Side-chain swaps in a minibinder designed against a DUF2017 family protein

Target, a DUF2017 family protein from Acidimicrobiia: MPGARFRPGPDGIRVNLRDHERAGLAAILEQFRQLLVGGKDPSLLRFQPPVHIHDRRASDEFWEMTGDSLLRHRLEAIDTVEAGLDGAPLDDDGVAAWMQTINSVRLYLGNTLEVGAATFNPPQEGEQPQEAARYVLYEWLGGLLDQLVAVAASDLPPGTDD

Starting binder, 92 residues: MRRRDDDDDFAIRFFERLIKIFRKILRRFPRRFRRLRRRPRKDDRESLKKLKNEFRFFVVEFMQILQNNGGFGYFEPEIRGFFSEIWREFFR

The two are predicted to dock like this:
């Protein structure tokens, strides 16, 4: 598979990014970290999908967790992704941290670019160079998530659930 | 050119793989939960709270991935059933 970014290995999944990809991801992770740390805005709760759509009591209990605990979990996931960029193999917790963080950064970029709007037009590099670069990153992260999920699922034994 | 049919098939396979991964990771919580119940612990309440929070964080992150990638549109009843079952298992 050309351009494989994740490789299974005996100690876990290893990350295989090119230098410019690694640098780009590291830069956006730092921006996202700053968003999480500096934003005491309750609107960050839009990163809280419904857990029990038709069971309000269960949903309310779930969200009684403090925002500080969820923030800490997300910052730790970013730390784990950064360790993987530096060569640490991904165990199950690393895979979860990578999936979570890639998806959260995609949501952040997609919201700022309004990718889901019916009138969305891809940004033009000559007129919107920073937005064009973010759109390229948004697209690339989607493919990266797909690859990670495919590799991580392919190592699992069939049919043995708890 | 990819058609709508191909996009739906891709989303289904993505969701199935994602659930498979989540089940592997979540398999550890029932074992850890039972271990906390069996040991004499003066801090059992804090250890149980921590474990419940870890479970909650995994659920939040998995739901966000499903939502952001169209998983709810294809698997909403299965997703509700899956997380309701896991929730009842761990939280009474």
């Amino acid at each position: 598979m050309p351009g494989a970014r994740f490789r299974p290995g005996p100690d876990g999944i290893r990350v295989n990014l090119r230098d410019h990809e690694r640098a780009g991801l590291a830069a956006i992770l730092e921006q996202f970290r700053q968003l999480l740390v500096g934003g005491k805005d309750p609107s960050l709760l839009r990163f809280q999908p419904p857990v029990h759509i038709h069971d309000r009591r269960a949903s309310d209990e779930f969200w009684e967790m403090t925002g500080d605990s969820l923030l800490r979990h997300r910052l730790e996931a970013i730390d784990t992704v950064e360790a993987g960029l530096d060569g640490a193999p991904l165990d199950d917790d690393g895979v979860a941290a990578w999936m979570q963080t890639i998806n959260s950064v995609r949501l952040y970029l997609g919201n700022t670019l309004e990718v889901g709007a019916a009138t969305f037009n891809p940004p033009q590099e000559g007129e919107q160079p920073q937005e064009a670069a973010r759109y390229v990153l948004y697209e690339w992260l989607g493919g990266l998530l797909d690859q990670l999920v495919a590799v991580a699922a392919s190592d699992l034994p069939p049919g043995t659930d708890d | 050119m990819r058609r709508r049919d191909d996009d739906d098939d891709f989303a289904i396979r993505f969701f199935e793989r994602l659930i498979k991964i989540f089940r592997k990771i979540l398999r550890r919580f029932p074992r850890r939960f039972r271990r906390l119940r069996r040991r004499p612990r003066k801090d059992d309440r804090e250890s149980l709270k921590k474990l419940k929070n870890e479970f909650r964080f995994f659920v939040v992150e998995f739901m966000q991935i499903l939502q952001n990638n169209g998983g709810f549109g294809y698997f909403e009843p299965e997703i509700r059933g899956f997380f309701s079952e896991i929730w009842r298992e761990f939280f009474r």

The site was largely helical. The binder's first helix lay along target Met99, Leu145, Val149, Ala152 and Ala153, with acidic Asp92 nearby. Its second helix met both a greasy patch around target Phe47, Phe62 and Leu70 and the polar Arg74, Gln100 and Asn103, while its third reached target His52 and His54. All structures and outcomes here came from computer prediction, and binding was never measured. Every swap was in the binder, and each design was compared with the current lead, initially the starting sequence.

Leu18 to Trp with Arg56 to Asp ranked far worse. Leu18 had rested on target Met99 and Arg56 on target Phe62, but the variant could not be placed reliably. The bulky indole may have crowded the interface, or the short, acidic Asp may have been a poor partner for an aromatic ring.

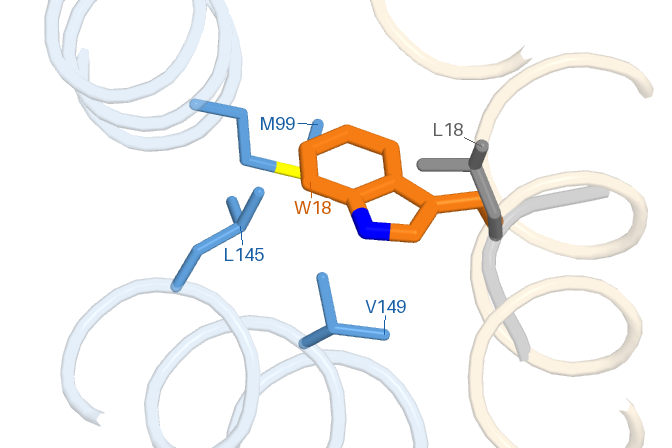
Leu18 to Trp, laid onto the earlier pose near target Met99, Leu145 and Val149, with the old side chain gray, the new one orange and target residues blue. Here and below, any dashes link polar atoms that lie close in one sampled model; the text counts only contacts that most of the models share.

Pro30 to Arg was predicted to strengthen binding, and this design became the current lead. Neither residue touched the target consistently, and binder Phe58 lost its contact with target Ala96, so the contacts did not explain the gain. Proline lacks a backbone NH, and removing it may have steadied the first helix.

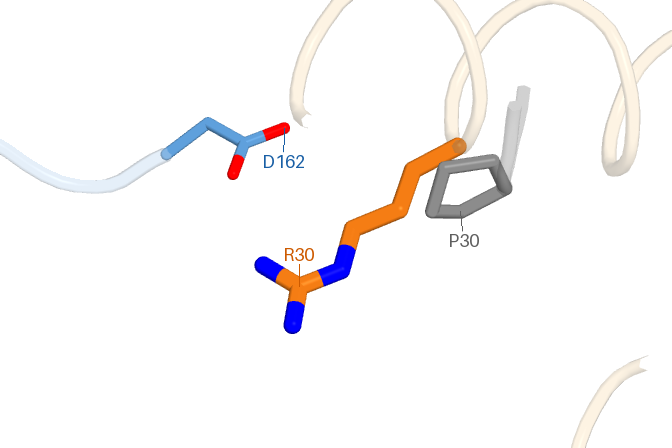
Pro30 to Arg, shown with target Asp162.

Arg27 to Lys left the ranking essentially unchanged and was not kept. Arg27 had hydrogen-bonded to the backbone of target Thr160 and leaned on Asp161, whereas Lys found no lasting partner. Those loop contacts therefore seemed dispensable.

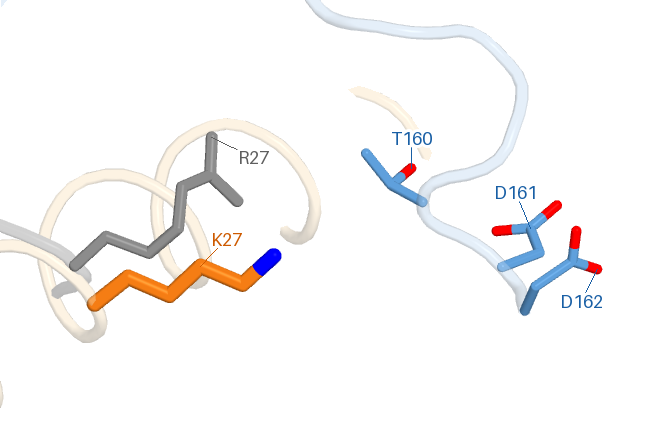
Arg27 to Lys beside target Thr160, Asp161 and Asp162.

Together, Leu18 to Met and Val60 to Thr ranked worse. Met18 sat more fully against target Met99 and Val149, but Thr60 touched only target Phe47, where Val had reached Pro49, Phe62, Trp63 and Leu70. The binder shifted, and its Gln64 lost hydrogen bonds to target Arg46 and Asn103. A hydroxyl in this greasy patch was a plausible cause, though the swaps were not separated.

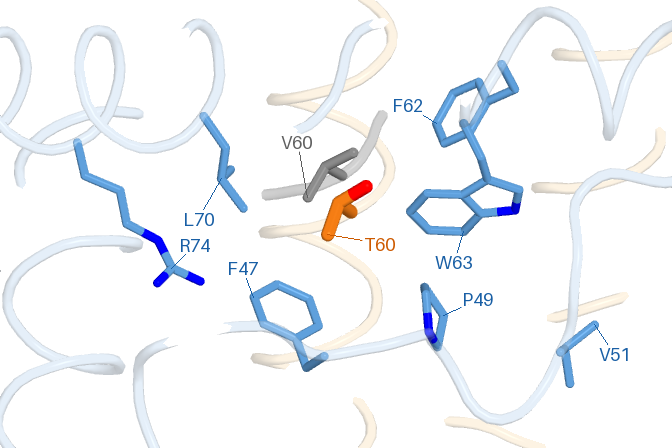
Val60 to Thr among target Phe47, Pro49, Phe62, Trp63 and Leu70.

Gln64 to Arg alone was predicted to weaken binding sharply, leaving no dependable model of the complex. Gln64 had nestled against target Phe47 and Pro49 and hydrogen-bonded to target Arg74, Asn103 and the Arg46 backbone. Its amide can both donate and accept hydrogen bonds. The longer Arg side chain only donates, and would probably have brought positive charge up against target Arg74.

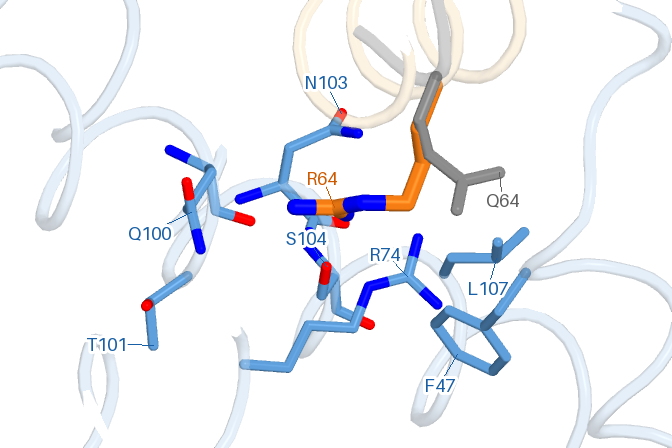
Gln64 to Arg, laid onto the earlier pose near target Phe47, Arg74 and Asn103.

A design combining Arg17 to Ile, Ile21 to Trp and Ile65 to Tyr ranked much worse, and its placement was uncertain. Arg17 had covered target Ala150 and Ala153, Ile21 had fitted among target Met99, Val149, Ala152 and Ala153, and Ile65 had met target Met99 and Asn103. Large rings may have overfilled the spaces that suited isoleucine.

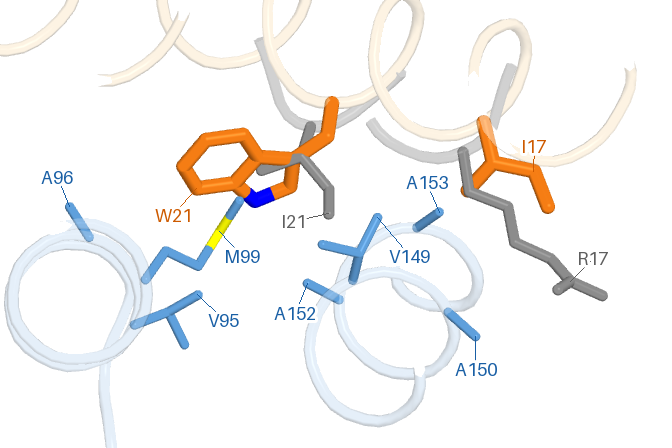
Ile21 to Trp and Arg17 to Ile near target Met99, Val149, Ala150, Ala152 and Ala153.

Lys24 to His, Arg28 to Lys and Val60 to Ile ranked better as a set, and all were carried into the new lead. His24 replaced a salt bridge to target Asp92 with a hydrogen bond, kept target Leu156 and added Pro157. Lys28 still paired with target Asp92, but not Asp93. Ile60 lay against target Phe47 and Phe62, a natural setting for a branched hydrocarbon. No swap could be credited individually.

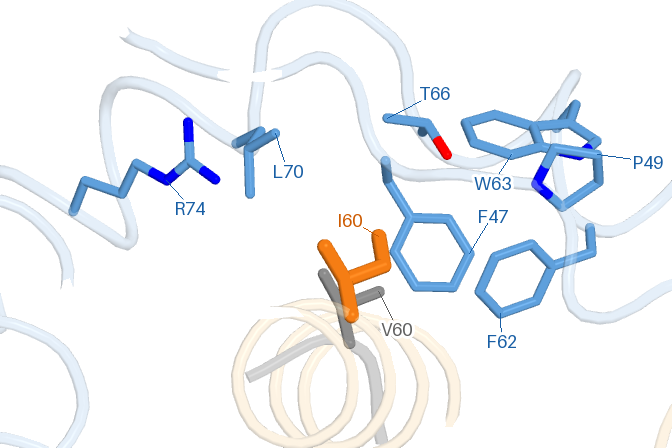
Val60 to Ile among target Phe47, Pro49, Phe62, Trp63 and Leu70.

With Lys20 to Gln, Glu61 to Pro and Ile65 to Trp, predicted binding weakened greatly and no convincing complex emerged. Lys20 had touched target Leu156, and Glu61 had formed a salt bridge with target Arg74. Proline removed that charge and probably distorted the second helix, while Trp65 may have been too large beside target Met99 and Asn103.

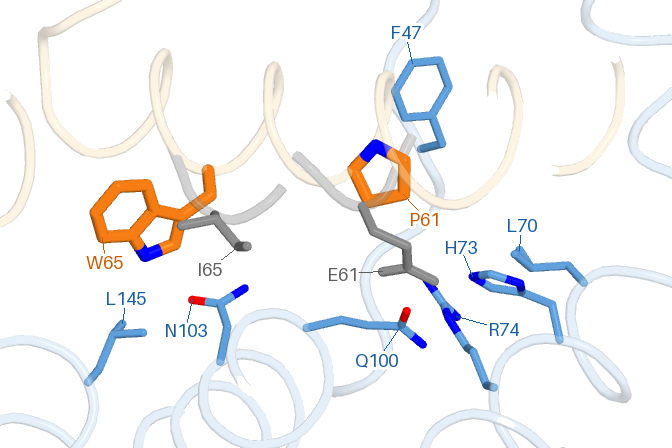
Ile65 to Trp and Glu61 to Pro, laid onto the earlier pose near target Arg74, Gln100 and Asn103.

Leu18 to Ile, His24 to Asp and Arg56 to Gln ranked far below the current lead. Ile18 kept target Val149 but lost Met99, and Gln56 kept target Phe62 but lost Met65. Asp24 put a negative charge next to target Asp92, where His had made a hydrogen bond. Repulsion was a likely contributor, although the lost packing may also have mattered.

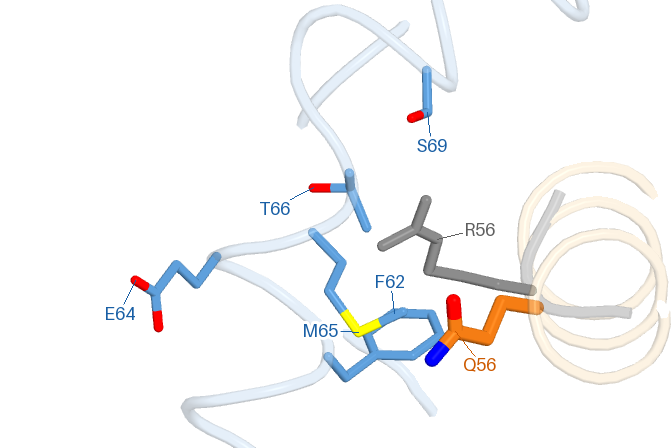
Arg56 to Gln near target Phe62, Met65 and Thr66.

Phe57 to Asn, Asn69 to Arg and Trp87 to Glu made no appreciable difference to the ranking and were not retained. Asn57 stayed against target Leu70 and His73 and hydrogen-bonded to target Ser69. Arg69 exchanged a hydrogen bond to target Asn103 for a salt bridge to Asp146, close to the like-charged Arg106. Position 87 left target Ala58, Glu61 and Phe62 for His52. The binder shifted, and gains and losses may have cancelled.

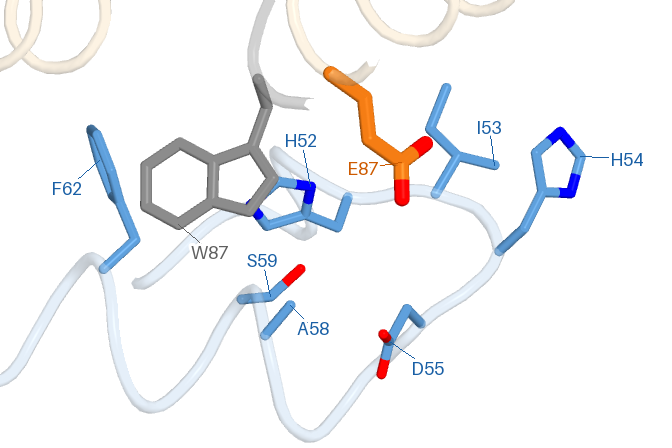
Trp87 to Glu near target His52, Ala58 and Phe62.

The design with Lys52 to Ile and Ser84 to Asp ranked about level, so the lead stood. Position 52 stayed clear of the target, while position 84 grazed target Ile53 and, as Asp, also His54. Both appeared peripheral.

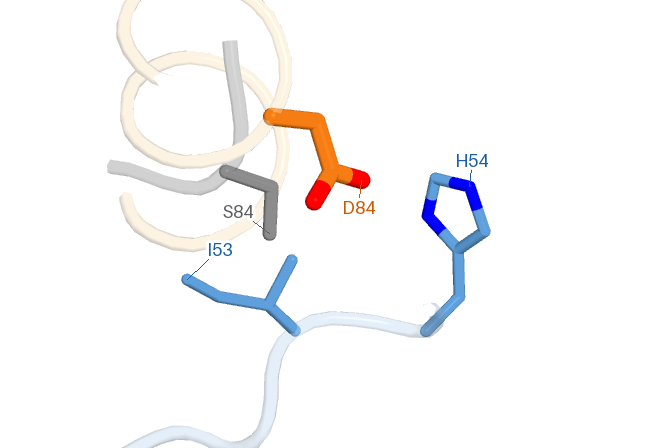
Ser84 to Asp beside target Ile53 and His54.

Ile60 to Phe, Ile65 to Tyr and Arg92 to Tyr brought a steep drop in predicted binding, with no trustworthy placement. Binder Arg92 had only brushed target Glu61, but Ile60 had lain against target Phe47 and Phe62, and Ile65 against target Met99 and Asn103. Crowding at either isoleucine position seemed the likelier explanation.

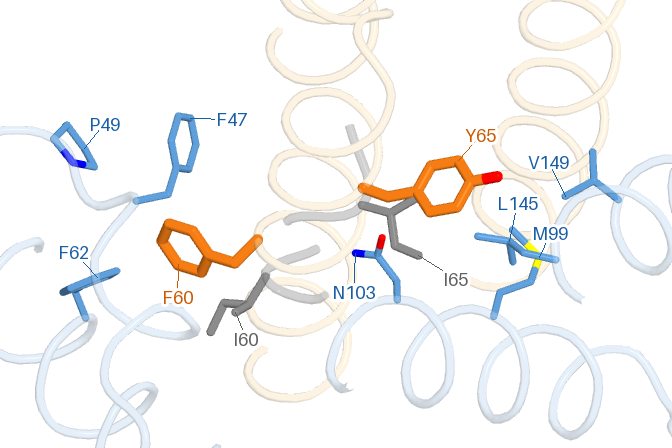
Ile60 to Phe and Ile65 to Tyr near target Phe47, Phe62, Met99 and Asn103.

Ile21 to Gln with Glu61 to Arg ranked far worse and gave no reliable binding arrangement. The first swap put a polar amide where Ile had met target Met99, Val149, Ala152 and Ala153. The second reversed the charge that had paired with target Arg74. Either could have been enough.

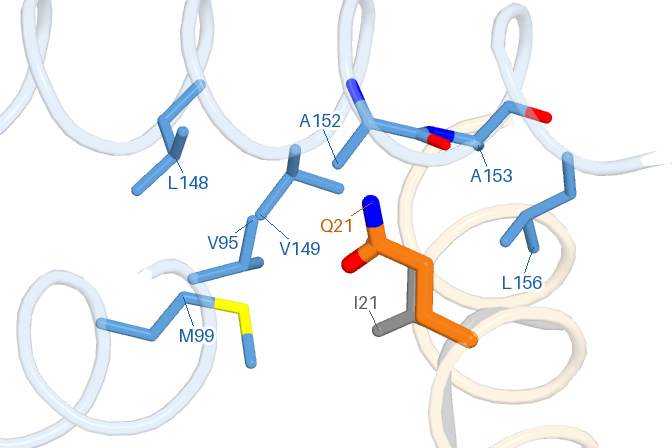
Ile21 to Gln, laid onto the earlier pose among target Met99, Val149, Ala152 and Ala153.

Leu18 to Val with Phe58 to Gln was predicted to strengthen binding, and both swaps entered the lead. The smaller Val18 still reached target Met99 and Val149. Phe58 had lacked a consistent partner in the preceding lead, whereas Gln58 hydrogen-bonded to target Gln100. Either the compact fit or the new polar contact may have helped.

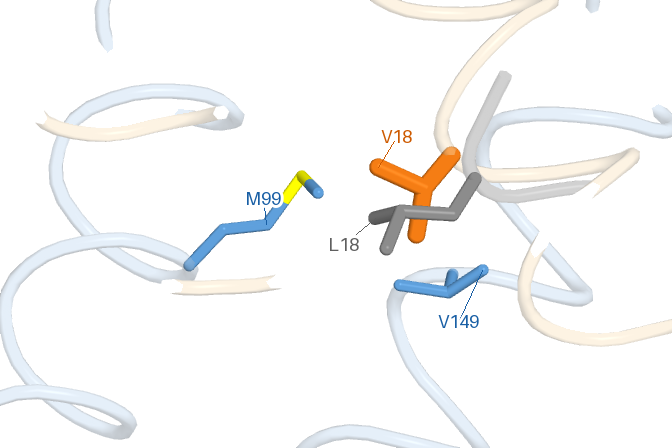
Leu18 to Val against target Met99 and Val149.

Lys20 to Arg had no clear effect on predicted binding and was not adopted. Both residues hydrogen-bonded to the backbone of target Ala153 and touched Leu156. Arg added a salt bridge to target Asp161, which perhaps counted for little on a loop near the chain's end.

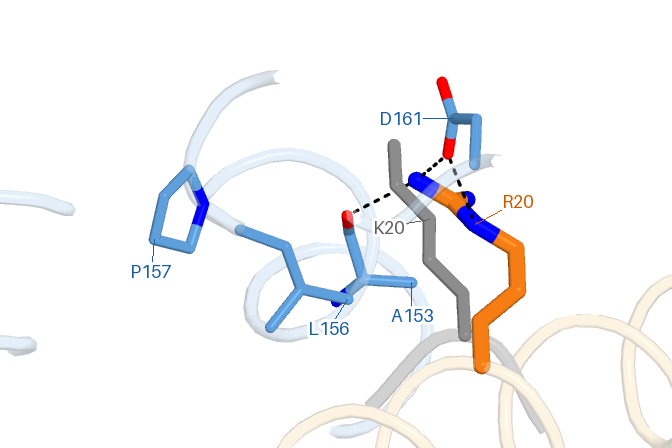
Lys20 to Arg near target Ala153, Leu156 and Asp161.

Swapping binder Phe62 to Ile was predicted to weaken binding. The ring had rested on target Ala96 and Met99, but Ile held no regular contact, and binder Gln64 also lost target Leu107. Hydrophobicity alone seemed insufficient here without the reach of the ring.

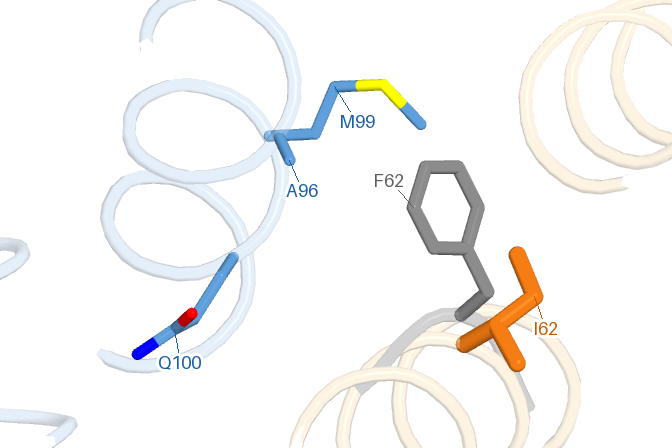
Binder Phe62 to Ile near target Ala96, Met99 and Gln100.

Lys20 to Arg, Asp43 to Glu and Asn69 to Arg ranked alongside the current lead without replacing it. Position 20 kept its contacts, and position 43 stayed off the target. Arg69 gave up hydrogen bonds to target Asn103 and Arg106 for packing against Gly142 and Leu145 and a salt bridge to Asp146. Its closeness to target Arg106 may have offset those gains.

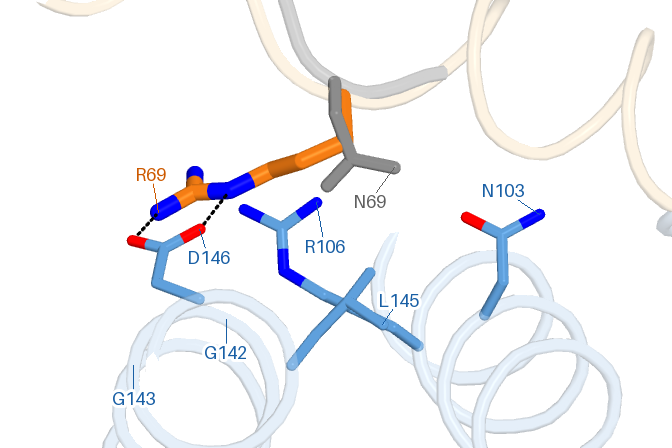
Asn69 to Arg near target Asn103, Arg106, Leu145 and Asp146.

For Lys20 to Arg with Glu46 to Arg, the ranking hardly moved and the lead was retained. Arg20 again paired with target Asp161 without evident benefit, and position 46 had no stable target contact with either charge.

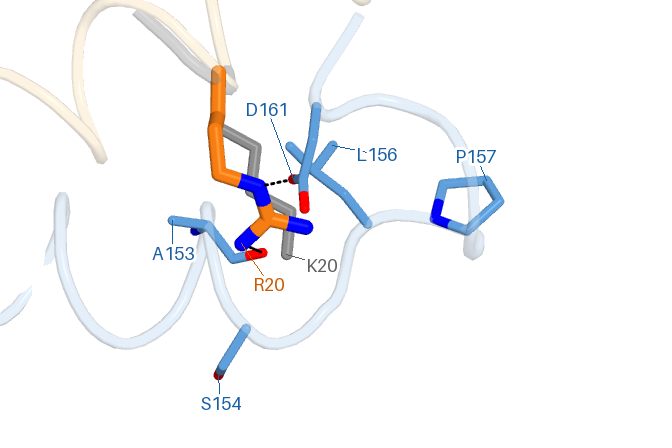
Lys20 to Arg beside target Ala153, Leu156 and Asp161.

The best design overall carried Leu18 to Val, Lys24 to His, Arg28 to Lys, Pro30 to Arg, Phe58 to Gln and Val60 to Ile. It ranked far better than the start, and its interface was modelled with confidence.

Final binder: MRRRDDDDDFAIRFFERVIKIFRHILRKFRRRFRRLRRRPRKDDRESLKKLKNEFRFQVIEFMQILQNNGGFGYFEPEIRGFFSEIWREFFR

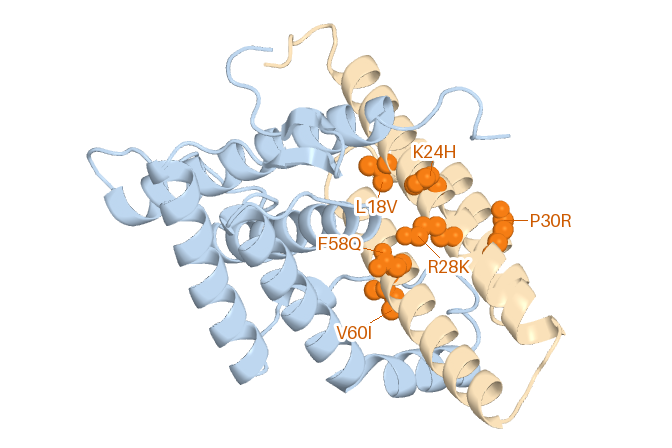
The whole final complex, with the target pale blue, the binder pale orange and side chains that differ from the start as orange spheres.

The predictions favored well-fitted hydrophobic side chains: Val18 and Ile21 against target Met99 and Val149, Ile60 against target Phe47 and Phe62, Ile65 beside target Met99, and the ring of binder Phe62 over target Ala96 and Met99. They also favored complementary polar groups, with Glu61 and Gln64 facing target Arg74, Gln58 facing target Gln100, and His24 and Lys28 facing target Asp92. Single swaps supported Gln64, binder Phe62 and replacing Pro30 most directly, while the other preferences rested on combined swaps and modelled contacts. Added salt bridges at positions 20 and 69 brought no clear gain. The predictions argued for avoiding aromatic bulk at 18, 21, 60 and 65, polar groups at 21 and 60, positive charge at 61 or 64, negative charge at 24, and proline within the contacting helices.